Biochemist: The site is a largely helical surface where exposed hydrophobic side chains lie among amides and charges. How does a binder cover the greasy parts without depriving the polar ones of partners?

Structural biologist: That is the problem set by this target, the cellobiose-specific phosphotransferase system component IIA from Halobacteroidaceae. Every structure and binding verdict here comes from computation, not experiment.

Biochemist: The target sequence is MSQQVNLNKVAFNITLHGGNAKDLAHDALKAAKEGNNERAENLLEEAREEFNKGHEVQSQAMKQDDKEDKVYTNMLLAHAMDHLMAAKSEMVLIEELIELHQKVEG

The starting design, an 89-residue minibinder, is SLEEAFRKQARELVAEIREELKELIKGLIPEDDKRDVIDSVARGAGDYMKDLYAVYGRLLTEQEKRDTKEFSKEAALEEVEDVKRRAAQ

The two are predicted to dock like this:
Amino acid sequence: MSQQVNLNKVAFNITLHGGNAKDLAHDALKAAKEGNNERAENLLEEAREEFNKGHEVQSQAMKQDDKEDKVYTNMLLAHAMDHLMAAKSEMVLIEELIELHQKVEG
Amino acid sequence: SLEEAFRKQARELVAEIREELKELIKGLIPEDDKRDVIDSVARGAGDYMKDLYAVYGRLLTEQEKRDTKEFSKEAALEEVEDVKRRAAQ
Repeated sequence: MSQQVNLNKVAFNITLHGGNAKDLAHDALKAAKEGNNERAENLLEEAREEFNKGHEVQSQAMKQDDKEDKVYTNMLLAHAMDHLMAAKSEMVLIEELIELHQKVEG
Repeated sequence: SLEEAFRKQARELVAEIREELKELIKGLIPEDDKRDVIDSVARGAGDYMKDLYAVYGRLLTEQEKRDTKEFSKEAALEEVEDVKRRAAQ
């Protein structure tokens, strides 16, 4: 397996985990709006697990001091990291929205 | 247009991925969890294909299609193991 395919696989997995974390966080917000606070908390925990998996993949990619420097592969990894960063930002805001909603609804 | 051709290519590949994942994980976990795994990985594959399009500005090559399927199958098997682990807790 070439080093190019391994880095593409890293990008795929970072993107997947980031998207999963984001989707789970949005599902948690929906559950909280429906009054199901236990499900909302379980979905947030799953979102954190998915984010951590993406972060672990990203961290291992950064440890690869690979001399093969291809612009397109680096851009693909940058897009993947953008997914993970966006997921984290959305998770932080969604957690605040859930907390606010619970205080309002009691 | 190139974007329309890409969207068609991506939809077709996602459909192929869903079918291959159904067979790959058949009987390994309950049906509701199976649907969740397939939906999760198919969405991730779609996101990855959009990233490829954004980076390269062209339709996916045959190698990229094969790689996307391979990555999807590996990811689906990992998600299946996570489902089993959570069920055992």

How does it sit?

Structural biologist: Its second and third helices face the target. Binder Y48 and F71 lie against target F12, while binder R43, E74 and D82 form salt bridges with target D23, K9 and K53, respectively. It serves as the working design until a candidate outperforms it.

Biochemist: What does E to S at position 70, in the third helix, do?

Structural biologist: It is predicted to diminish binding sharply. Binder E70 has no stable target contact, yet the candidate cannot be placed reliably. Serine favors helices less than glutamate does, but the contacts offer no explanation.

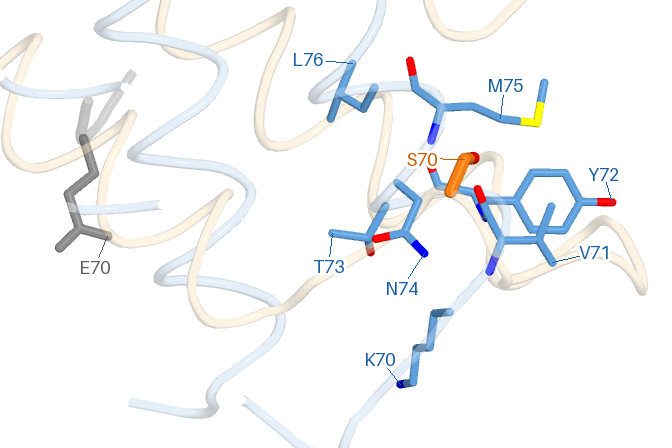
E to S at position 70 near target Y72, N74 and L76, with the old side chain gray, the new one orange and target residues blue. Each close-up shows one of several predicted models, with close polar atoms joined by dashes; some don't hold up in repeat predictions, and the text doesn't count them.

Biochemist: And F to W at position 71, next door?

Structural biologist: Expected affinity is essentially unchanged. Tryptophan keeps the phenylalanine's contacts with target N8, K9 and F12 and also reaches N6, while binder R86 meets target E46. The larger ring seems to fit without adding value, so F71 stays.

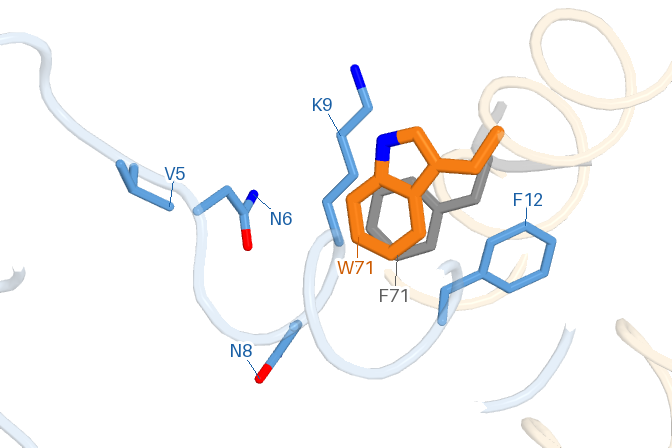
F to W at position 71, with target N6, N8, K9 and F12.

Biochemist: What about R to L at position 85, late in that helix?

Structural biologist: The predicted effect is strongly negative. No dependable binding arrangement emerges, although binder R85 has no regular partner on the target. The cause is unclear from the contacts.

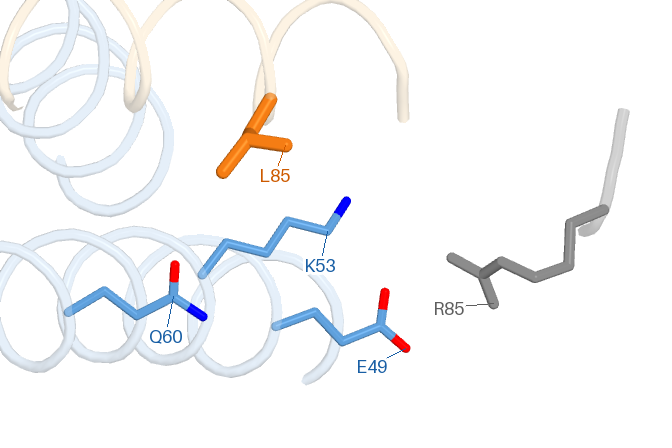
R to L at position 85, with target E49, K53 and Q60.

Biochemist: Suppose the second helix gets Y to F at positions 48 and 56.

Structural biologist: That candidate is expected to be a much weaker binder, with no trustworthy pose. In the working design, Y48 nestles against target A11, F12 and L76, and Y56 against target Y72. Only the hydroxyls are removed, so one or both may matter, though neither shows a hydrogen bond to the target.

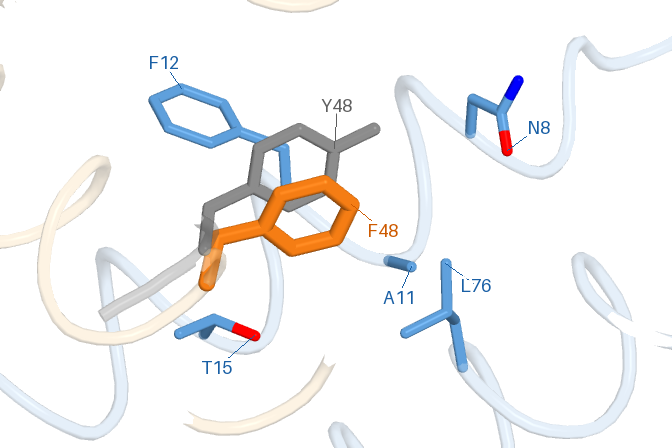
Y to F at position 48, with target A11, F12, T15 and L76.

Biochemist: How does A to Q at position 45, in the same helix, fare?

Structural biologist: It is expected to reduce affinity greatly. Binder A45 rests on target F12, and with glutamine the complex becomes uncertain. A polar amide may be a poor neighbor for that nonpolar ring.

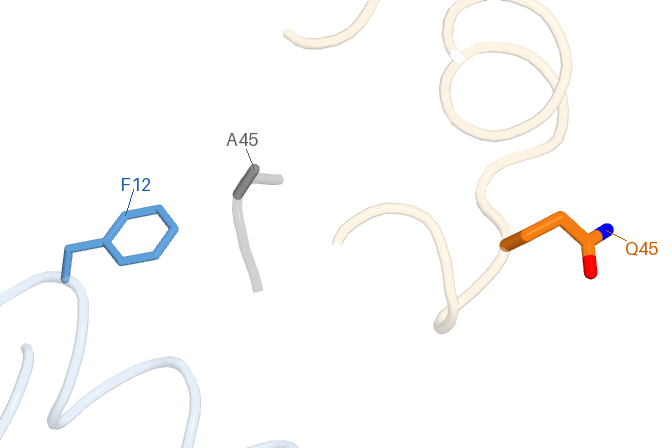
A to Q at position 45, beside target F12.

Biochemist: Take L to P at loop position 59, with A to R at position 87 in the third helix.

Structural biologist: The pair is predicted to boost binding, and both enter the working design. Neither position consistently touches the target before or after. Proline might stiffen the loop and arginine adds positive charge, but the contacts explain nothing, and neither substitution can be credited alone.

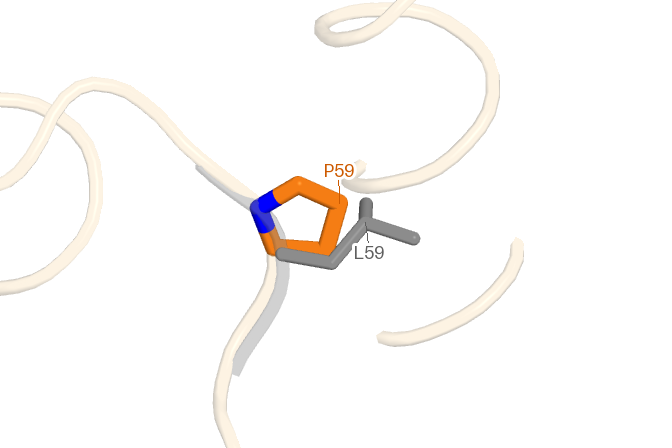
L to P at position 59, with no target residue near enough to draw.

Biochemist: What follows from Y to T at position 56?

Structural biologist: A large negative effect is predicted. Binder Y56 has no persistent target contact in this working design, yet the threonine candidate finds no convincing placement. A short, beta-branched residue may support this part of the helix poorly.

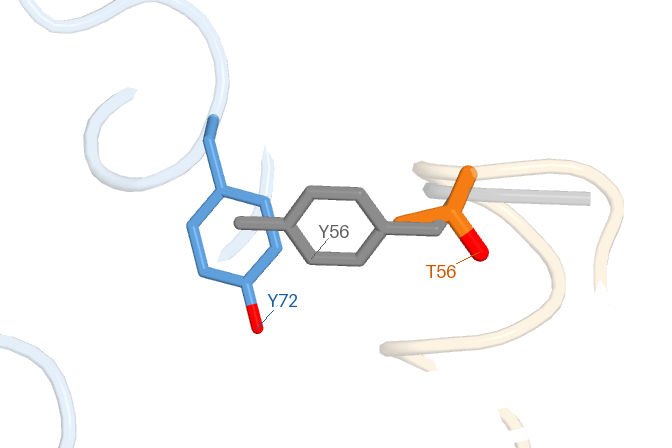
Y to T at position 56, near target Y72.

Biochemist: And A to M at position 45?

Structural biologist: Predicted binding hardly moves, so alanine stays. It now only grazes target F12, and methionine does the same. Since a long side chain is tolerated, glutamine's trouble probably lies in its polarity.

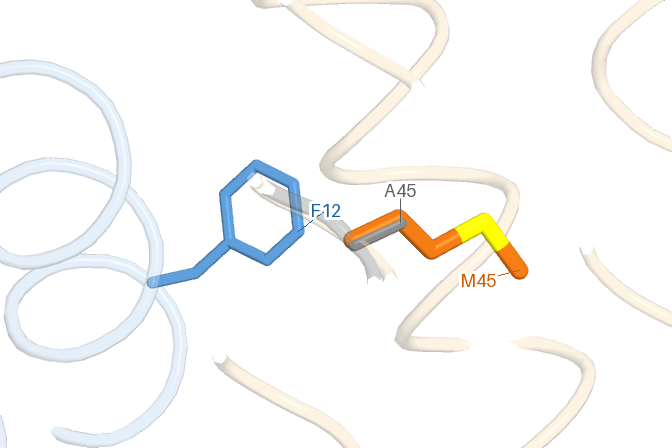
A to M at position 45, beside target F12.

Biochemist: Does D to E at position 32, in the second helix, matter?

Structural biologist: The predicted effect is neutral, and it is not retained. The charge is conserved, and neither acid engages the target.

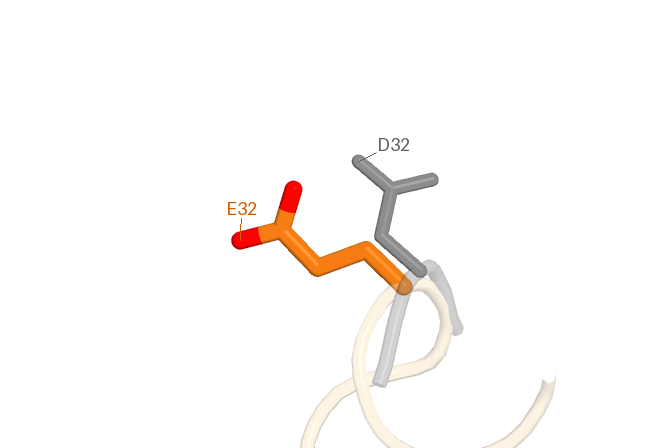
D to E at position 32, with no target residue within drawing range.

Biochemist: What about R to L at position 43 together with D to E at position 82?

Structural biologist: Together they are expected to reduce affinity. Binder R43 hydrogen-bonds to target N20 and the L16 backbone, besides pairing with D23; leucine merely leans on N20 and D23. Binder E82 only brushes target K53, while binder E79 leaves target N20 to pair with that lysine. Lost polar bonding is a plausible cause, but the substitutions cannot be separated.

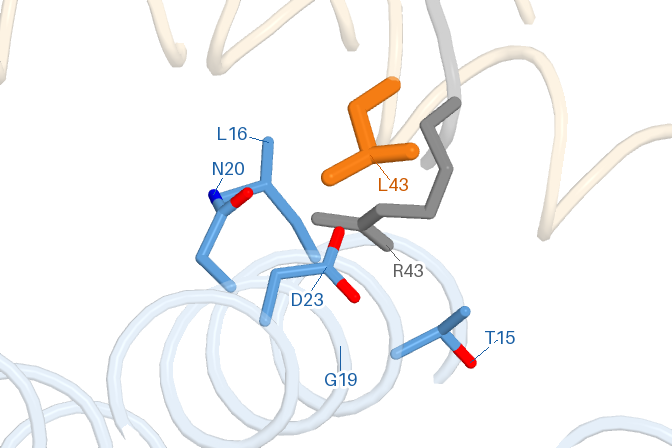
R to L at position 43, with target L16, G19, N20 and D23.

Biochemist: How about A to V at position 45?

Structural biologist: This is expected to be a stronger binder, and it becomes the working design. Valine turns alanine's glancing contact with target F12 into real packing, and binder D51 gains a hydrogen bond to target T15. Nonpolar bulk close to the backbone apparently fills the gap better than flexible methionine.

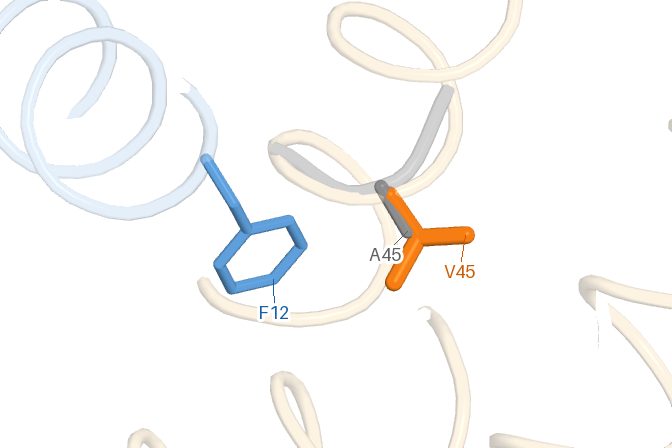
A to V at position 45, beside target F12.

Biochemist: Consider Y to H at position 56 with E to R at position 79.

Structural biologist: The combination is predicted to diminish binding. Histidine lies against target Y72, as tyrosine does in this working design. Binder residue 79 trades its hydrogen bond to target N20 for a salt bridge with E50. Binder R43 also loses its hydrogen bonds to target L16 and N20, and binder D51 its bond to T15. The new ion pair seems insufficient compensation.

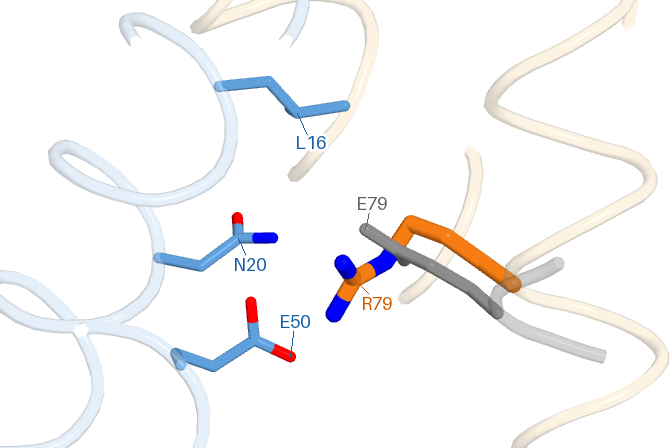
E to R at position 79, with target L16, N20 and E50.

Biochemist: And E to D at position 79 alone?

Structural biologist: Here the predicted effect is negative. The hydrogen bond to target N20 disappears, and binder F71 loses touch with target V5. With the charge preserved, aspartate is probably just too short.

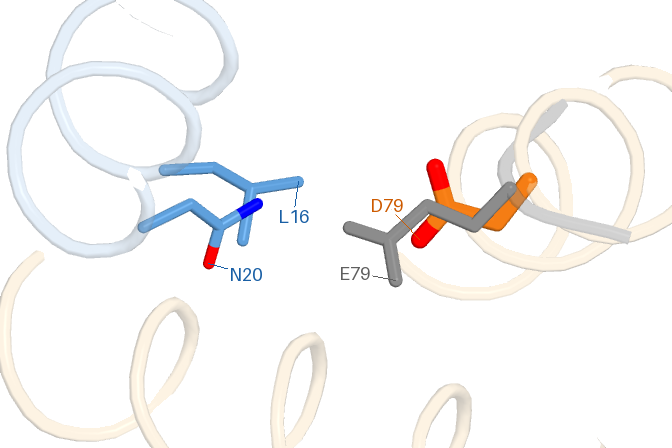
E to D at position 79, with target L16 and N20.

Biochemist: What if Y to H at position 56 comes with E to V at position 74?

Structural biologist: Affinity is expected to stay about level, so neither is adopted. Histidine drifts from target Y72, valine gives up the salt bridge to target K9, and binder D51 releases target T15. These contacts appear dispensable here. Histidine's tolerance also suggests that the arginine at 79 causes the earlier pair's decline.

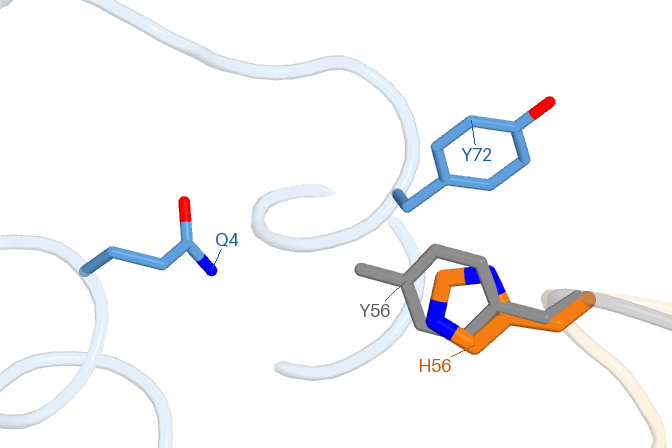
Y to H at position 56, with target Q4 and Y72.

Biochemist: What happens with D to N at position 82?

Structural biologist: The candidate is expected to be a weaker binder. Asparagine avoids the aspartate's like-charge encounter with target E50 but cannot form its salt bridge to K53. Binder E79 also lets go of target N20. The attraction seems worth more than the repulsion costs.

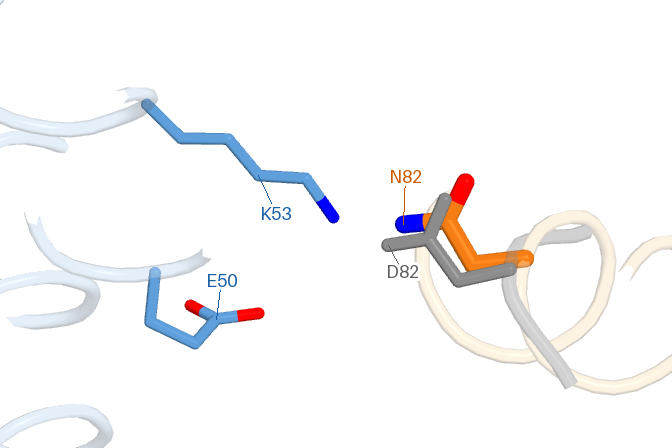
D to N at position 82, with target E50 and K53.

Biochemist: And D to S at position 51, in the second helix?

Structural biologist: It is expected to enhance affinity and joins the working design. Aspartate hydrogen-bonds to target T15 and H83 and lies against H79, whereas serine just skims L76 and H79. Binder V55 gains contact with H79, although contacts with target Y72 and H83 fall away. Perhaps a small neutral residue avoids the cost of stripping water from a carboxylate beside a hydrophobic patch.

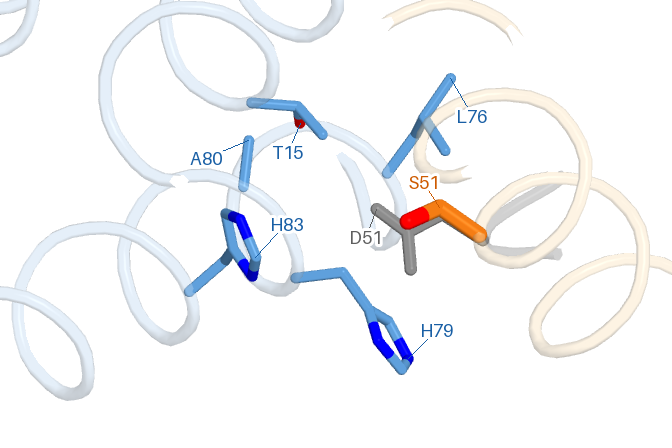
D to S at position 51, with target T15, L76, H79 and H83.

Biochemist: What about F to V at position 71 plus E to Q at position 74?

Structural biologist: Those are predicted to diminish binding substantially. Valine still meets target N8, K9 and F12 but misses V5. Glutamine gives up the salt bridge to K9, which binder E78 takes over, and binder V55 loses target L76. Since that bridge appears dispensable, the missing ring is the likelier cause, though it is not isolated here.

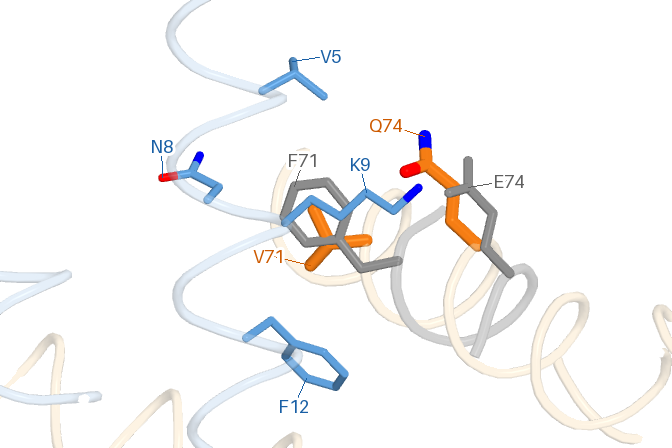
F to V at position 71 and E to Q at position 74, with target V5, N8, K9 and F12.

Biochemist: Take R to H at position 43 with L to F at position 52.

Structural biologist: The predicted effect is positive, and both go into the working design. Histidine hydrogen-bonds to target D23, replacing arginine's salt bridge there and dropping its contacts with N20. Phenylalanine, like leucine, sits against target L76. Binder V41, Y56 and D67 newly meet target L16, L76 and V5, respectively. Broader packing may explain the gain, which belongs to the pair.

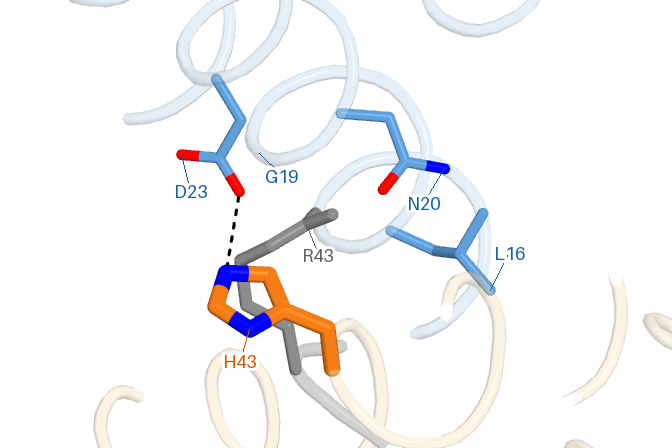
R to H at position 43, with target L16, G19, N20 and D23.

Biochemist: And F to R at position 71?

Structural biologist: Arginine is expected to reduce affinity markedly. It keeps contact with target N8, K9 and F12 and hydrogen-bonds to the V5 backbone, but packing against V5 and L16 is lost. A flexible cation beside K9 is probably a poor stand-in for an aromatic ring.

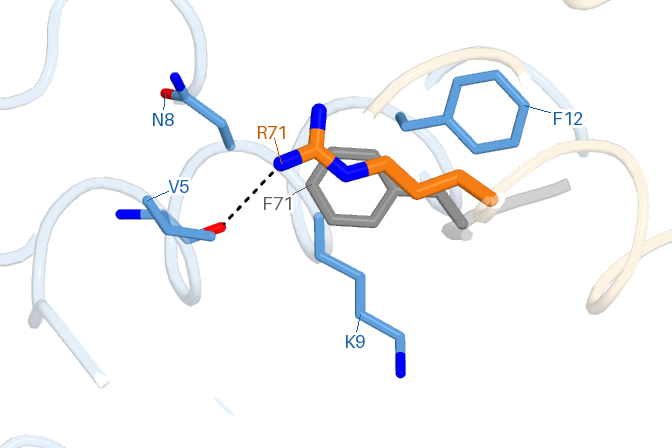
F to R at position 71, with target V5, N8, K9 and F12.

Biochemist: Which design comes out best overall?

Structural biologist: The one carrying H43, V45, S51, F52, P59 and R87. It has a confidently modelled interface and is expected to be a much stronger binder than the start. Its sequence is SLEEAFRKQARELVAEIREELKELIKGLIPEDDKRDVIDSVAHGVGDYMKSFYAVYGRPLTEQEKRDTKEFSKEAALEEVEDVKRRRAQ

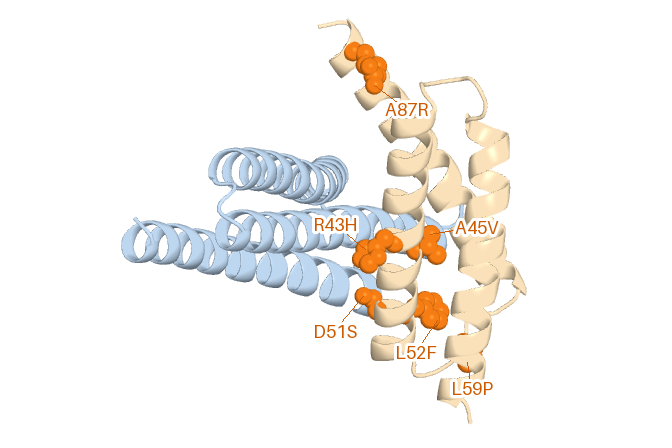
The whole final complex, with the target pale blue, the binder pale orange and side chains differing from the start as orange spheres.

Biochemist: So what does this target want from a binder?

Structural biologist: The predictions favor nonpolar cover for target F12 and L76. Around F12, that means an aromatic ring at binder position 71, compact valine at 45 and tyrosine at 48. Binder F52, V55 and Y56 gather around L76, with small, neutral serine at 51 hydrogen-bonding to target H79 in the final model.

At the polar edge, they favor aspartate at binder position 82 for target K53 and a hydrogen-bond donor at 43 for target D23, though the evidence for 43 comes only from paired substitutions. Glutamate is preferred at 79, even though its bond to target N20 is absent from the final model.

They disfavor glutamine at binder position 45, arginine at 71, threonine at 56, and removing the hydroxyls at 48 and 56 together. They also argue for keeping binder E70 and R85, whose tested replacements carry large predicted penalties despite the lack of a lasting target contact.